Target: DUF2325 domain-containing protein from Bacillaceae.

Target sequence: MCTIAIIGGSRESSIKKYVESRGVTILFHDGKMNRPSSKYRSMIRKADVVTLMIDALNHNSMKTARGIAKELKKPLVYTKGKGITLAIDLSLLEYEKQK

Starting binder, a minibinder: DLKSIFYGVDDLQEAVLAWIARSSKLFRKASGKKRREFRRLSRQLEKAAAELVEMKKRGASDQAMFVKNNEFYEIQQELKDLKDDAKEEVRRRQ

This is the structural model for those sequences.
Amino acid sequence: MCTIAIIGGSRESSIKKYVESRGVTILFHDGKMNRPSSKYRSMIRKADVVTLMIDALNHNSMKTARGIAKELKKPLVYTKGKGITLAIDLSLLEYEKQK
Amino acid sequence: DLKSIFYGVDDLQEAVLAWIARSSKLFRKASGKKRREFRRLSRQLEKAAAELVEMKKRGASDQAMFVKNNEFYEIQQELKDLKDDAKEEVRRRQ
């Protein structure tokens, strides 16, 4: 099973069926927390792929999340926009590439 | 044109060159090591941008575009990190 950490954007209530149909676990954070380092680390430690929503993260959040993912040697996906469905698709593509 | 920012890669190469030119002012004041790394990453960013433009023109698959786009953003983030380090280095000398 693939666990995807998605940081940035808005959680969409309509994605539940999609998540279930793909058999993935999603850990989501909107990226707007002050001093997010411990929260990001907890999420990223559990993840198989980390997906950063470029347009929804400020520079400091991006740097923090990216730094932790590199430290823990997790694959990184960068995507524009705020669509969680697309983020899931791209994350699974990266996950399969890593296998 | 204000709408050019909504049409993908049409101005990507020009935007990359402009960004590199603006950033180079900082790196002239930084150490030789950081200037060399800036030049290396800048060349990689230009190459990735050119490849994205060419791939879009030839109708490359969404998967191929995704892979190259991911490479482009990784290089961009590495440059932003280097720029932060250079700013701190220059600040300490003043």

Every structure and outcome here is a computer prediction, with nothing measured in the lab.

Round 1 evaluates F66L+Y73L. This binder is predicted to bind far more weakly than the starting design. Both aromatics sit on the binder's helix 3, where F66 rests on target V77, L90 and L93, and Y73 on target I54, Y78 and K80. Leucine may be too small for one or both sites, but the variant has no reliable placement to inspect. The starting design stays.

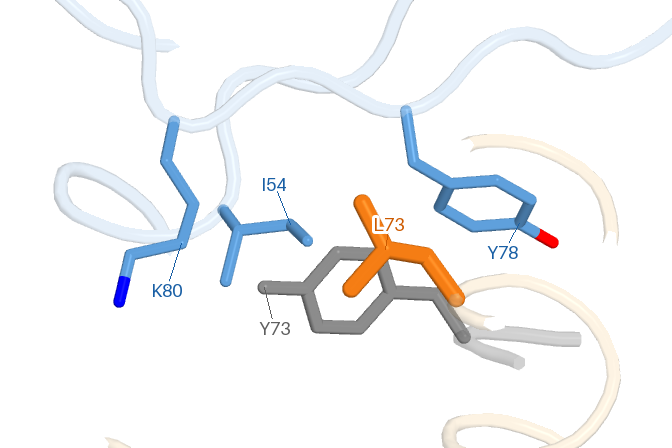
Y73L beside target I54, Y78 and K80, with the old side chain gray, the new one orange and target residues blue. In every panel, a dashed line is a polar contact in that particular model; the text counts only contacts that most of the models share.

Round 2: carrying F66Y+N70Q, the binder forms a stronger predicted interaction than the starting design. Y66 keeps target L90 and L93, gives up V77 and hydrogen bonds to E94. On the same helix, N70 bonds to the target backbone at L76 and Y78; the longer Q70 keeps the Y78 bond and also lies against V77 and Y78. Either change could be responsible, and both carry forward.

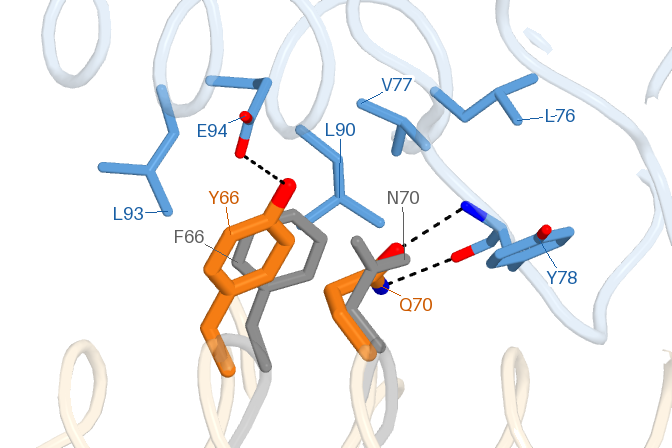
F66Y+N70Q with target L76, V77, Y78, L90, L93 and E94.

Round 3 gives the E74N variant, which is expected to bind worse than the best design so far. On helix 3, E74 forms salt bridges with target R66 and K70 and a hydrogen bond with Y78. Neutral N74 hydrogen bonds to R66 and Y78 but makes neither bridge, and binder Q70 stops packing on target Y78. The lost charge pairing is the likely cost, and E74 stays.

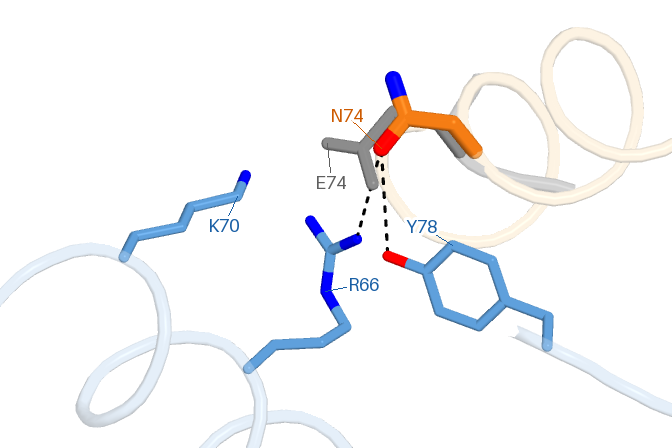
E74N with target R66, K70 and Y78.

Round 4: in the I5E+Y73H variant, predicted recognition of the target is far poorer. I5, in the binder's N-terminal loop, leans on target L90, while Y73 covers target I54 and Y78. A charge beside leucine or a smaller, more polar ring could each be unfavorable, though the modelled complex is too uncertain to say. Both are dropped.

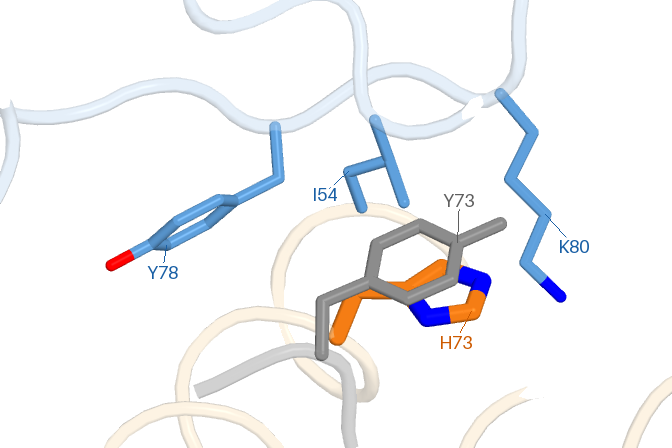
Y73H with target I54, Y78 and K80.

Round 5: with L2M+S4R in place, the binder roughly matches the best design so far in predicted binding. In the loop, L2 only grazes target L90 and L93, and M2 finds no lasting contact. S4 brushes target L86, whereas R4 forms a salt bridge with target D89. An exposed bridge from a loop may be worth little. Neither is kept.

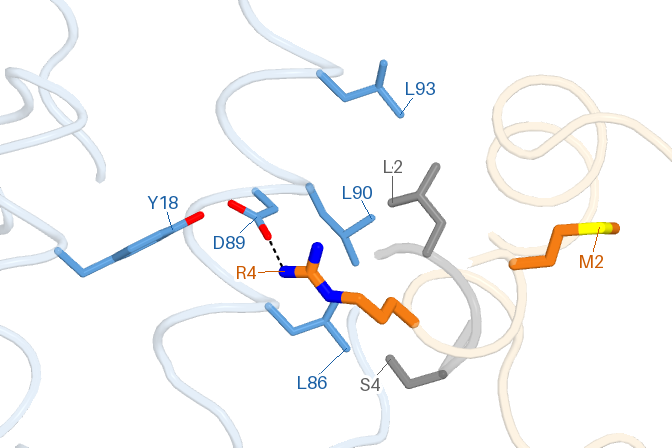
L2M+S4R with target Y18, L86, D89, L90 and L93.

Round 6: S4A+E78D+D81L probably leaves the binder holding on about as tightly, by prediction. A4 loses a faint contact with target L86. On helix 3, D78 bridges to target R66, which E78 hardly reaches. L81 keeps D81's packing on target K63 but loses its H59 hydrogen bond and R66 bridge. Binder L2 gains target L93, while binder Q70 loses its packing on target Y78. Gains and losses may cancel, and the set is dropped.

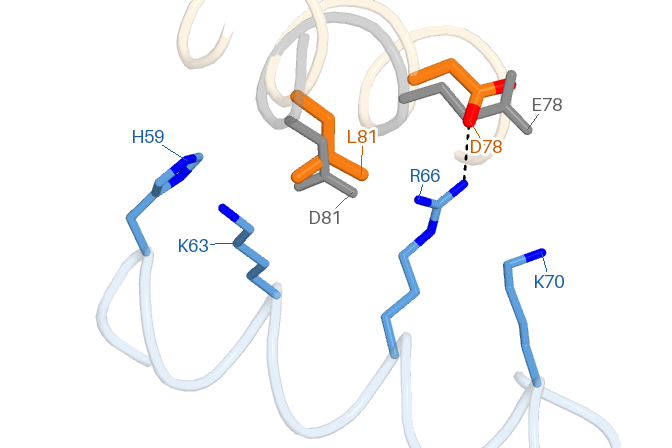
E78D+D81L with target H59, K63, R66 and K70.

Round 7 evaluates Q77Y. This binder is predicted to bind more strongly than the best design so far. On helix 3, Q77 lies against target M62, R66 and Y78, and tyrosine keeps all three while reaching I54. The broad ring plausibly covers this largely nonpolar patch better, outweighing the loss of binder K80's contact with target H59. Y77 carries forward.

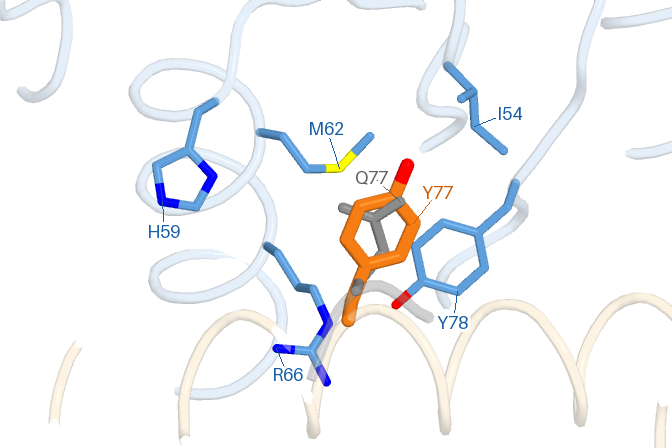
Q77Y with target I54, H59, M62, R66 and Y78.

Round 8: carrying Y66D+Q70M+Y73F, the binder forms a far weaker predicted interaction. D66 trades tyrosine's contacts with target L93 and E94 for L86 and a K82 salt bridge, staying against L90. M70 packs on target V77 and L90 but loses glutamine's packing and backbone bond at Y78. F73 keeps tyrosine's partners. Binder E74 gains packing on target Y78 and loses its K70 bridge. A charge among leucines and the missing backbone bond are plausible culprits, though neither is isolated. All three are dropped.

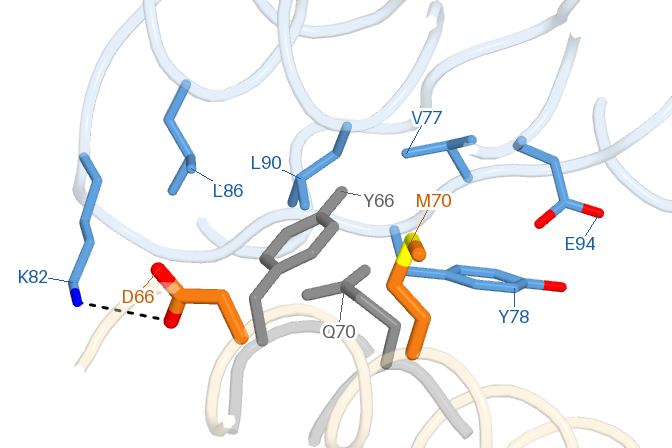
Y66D+Q70M with target V77, Y78, K82, L86, L90 and E94, the old binder overlaid on the new pose.

Round 9 gives the I5Q+E78D+D81E variant, which is expected to bind better. I5 has no stable contact in the best design so far, but Q5 settles against target T79, K80, L86 and L90 and hydrogen bonds to the K80 backbone, perhaps anchoring the loop. D78 turns a marginal contact into bridges with target R66 and K70. The longer E81 keeps its bridge to target R66 and adds packing on K63. Binder D84 gains packing on target H59, while binder Y73 leaves target K80. The credit cannot be divided, and all three carry forward.

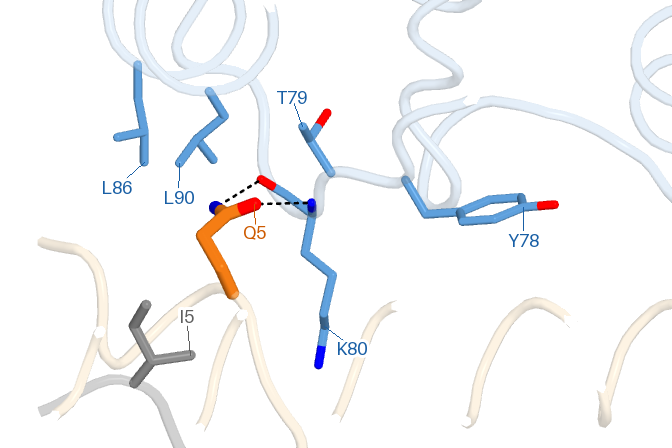
I5Q with target Y78, T79, K80, L86 and L90, the old binder overlaid on the new pose.

Round 10: in the V67F+Q70E+E81D variant, predicted recognition is poorer. On helix 3, V67 just brushes target K97, whereas F67 packs on L93 and K97. E70 keeps glutamine's contacts with target Y78 and adds V77. D81 retains the bridge to target R66 but loses K63, and binder Y73 regains target K80. The mostly richer contacts do not explain the decline, though partly burying a charge at binder position 70 could contribute. None is kept.

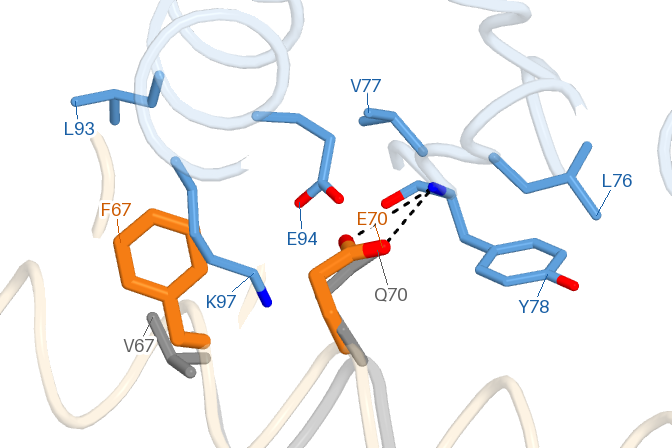
V67F+Q70E with target L76, V77, Y78, L93, E94 and K97.

Round 11: with Y66L+E74Q+D85N in place, the binder is predicted to underperform the best design so far. L66 holds target L90 but loses L93. Q74 swaps glutamate's bridges to target R66 and K70 and its Y78 hydrogen bond for an L76 backbone bond and packing on Y78. N85, further along helix 3, loses a slight contact with target K63. Among other shifts, binder E81 leaves target K63 and bridges to K70. Less nonpolar coverage and less negative charge may both matter. The set is dropped.

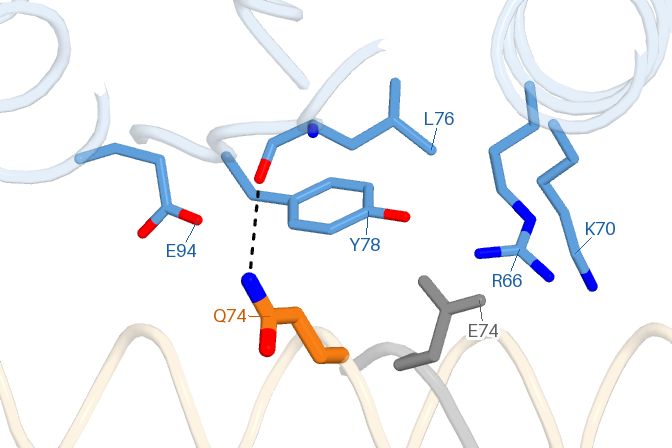
E74Q with target R66, K70, L76, Y78 and E94.

Round 12: L2I leaves predicted binding about as tight as before. Isoleucine packs on target L90, which leucine only skims, but this extra contact at the loop's tip seems to add little. L2 stays.

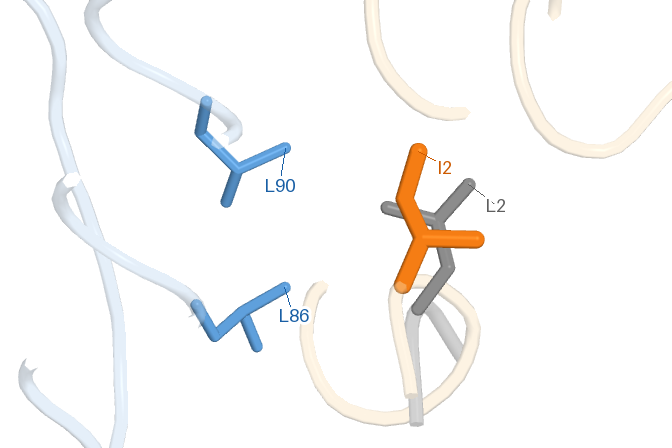
L2I with target L86 and L90.

Round 13 evaluates L2M+Y66F. This binder is predicted to bind more strongly than the best design so far. M2 rests on target L90, firming up leucine's light touch. F66, the starting residue, keeps target L90 and exchanges L93 for V77. Binder Q70 also gains target V77, and binder Y77 picks up target I54 again. Without its hydroxyl, the ring may seat the helix more snugly, but M2 could contribute too. The result also hints that N70Q mattered in round 2. Both changes carry forward.

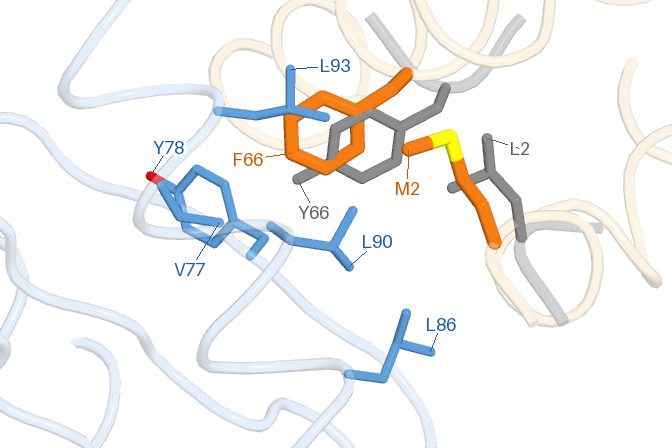
L2M+Y66F with target V77, Y78, L86, L90 and L93.

Round 14: carrying D1E+Y7L, the binder forms a weaker predicted interaction. Both sit in the loop. E1 grazes target L86 just as D1 does, and L7 loses tyrosine's faint contact with target K80. Such small differences do not account for the outcome. Both are dropped.

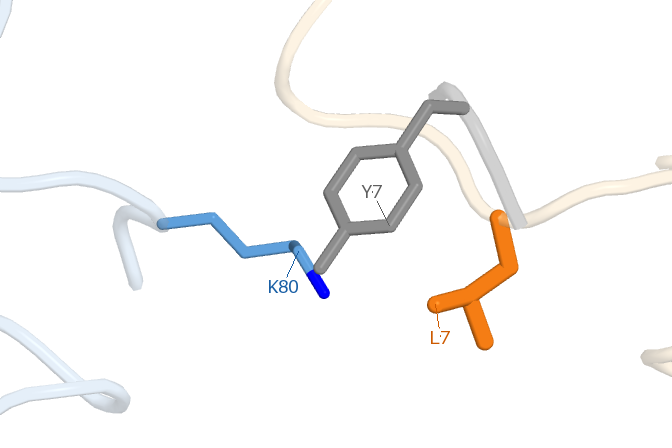
Y7L near target K80, the old binder overlaid on the new pose.

Round 15 gives the V16G variant, which is expected to bind about the same. The position is on the binder's helix 1, and neither residue makes lasting contact with the target. Glycine generally destabilizes helices, but no cost shows at the interface. V16 stays.

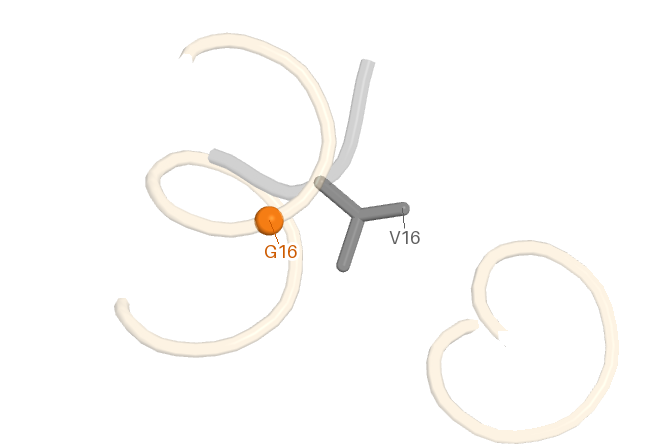
V16G, with no target residue near enough to draw.

Round 16: in the D1S+K29R+E74N variant, predicted recognition is essentially intact. S1 brushes target L86 like D1, and position 29, on helix 1, has no steady target partner either way. N74 again gives up the bridges to target R66 and K70, hydrogen bonding to R66 and Y78 and now also packing on Y78. Unlike in round 3, binder D78 is present and may supply the missing charge, although the accompanying changes cloud the comparison. None is kept.

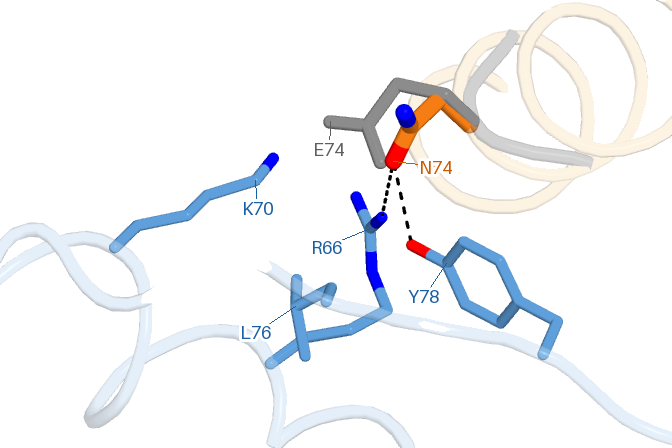
E74N with target R66, K70, L76 and Y78.

Round 17: with V67N in place, the binder is predicted to roughly match the best design so far. Valine and asparagine both only skim target K97, so this edge of helix 3 appears to tolerate a polar residue. V67 stays.

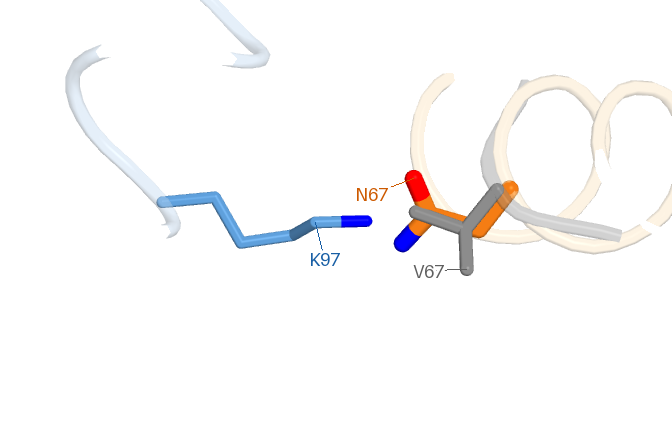
V67N beside target K97.

The best design overall comes from round 13 and differs from the start by L2M+I5Q+N70Q+Q77Y+E78D+D81E. It has a confidently modelled interface and is predicted to bind far better than the starting design.

Final sequence: DMKSQFYGVDDLQEAVLAWIARSSKLFRKASGKKRREFRRLSRQLEKAAAELVEMKKRGASDQAMFVKNQEFYEIQYDLKELKDDAKEEVRRRQ

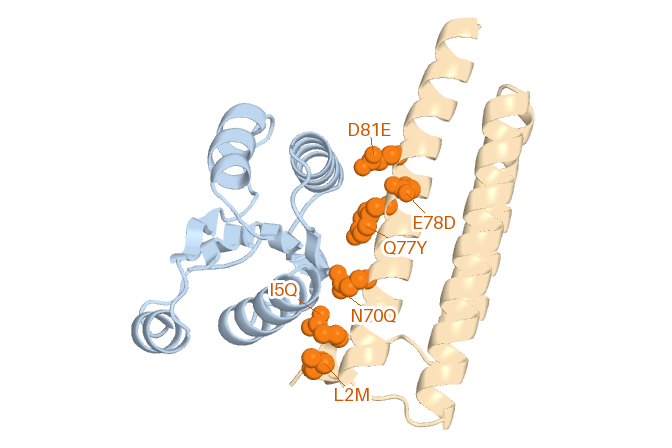
The final complex, with the target pale blue, the binder pale orange and side chains that differ from the start as orange spheres.

Against this target, the predictions favor an interface carried by helix 3, with aromatic rings on the nonpolar patches: binder F66 on target V77 and L90, and binder Y73 and Y77 around target I54 and Y78. Y77, which also covers target M62 and R66, is the only gain traced to a single change. They also favor glutamines at binder positions 70 and 5, which combine packing with hydrogen bonds to the target backbone at Y78 and K80. The target's basic K63, R66 and K70 suit acidic partners, here binder E74, D78, E81 and D84, with E74 apparently less critical once D78 is present.

The predictions argue against smaller or charged residues at binder position 66, replacing Y73, putting methionine or glutamate at 70, or changing D1 and Y7 together, though all of these warnings come from combined changes. Added contacts at the fringe, such as those of binder I2 or R4, bring no predicted gain.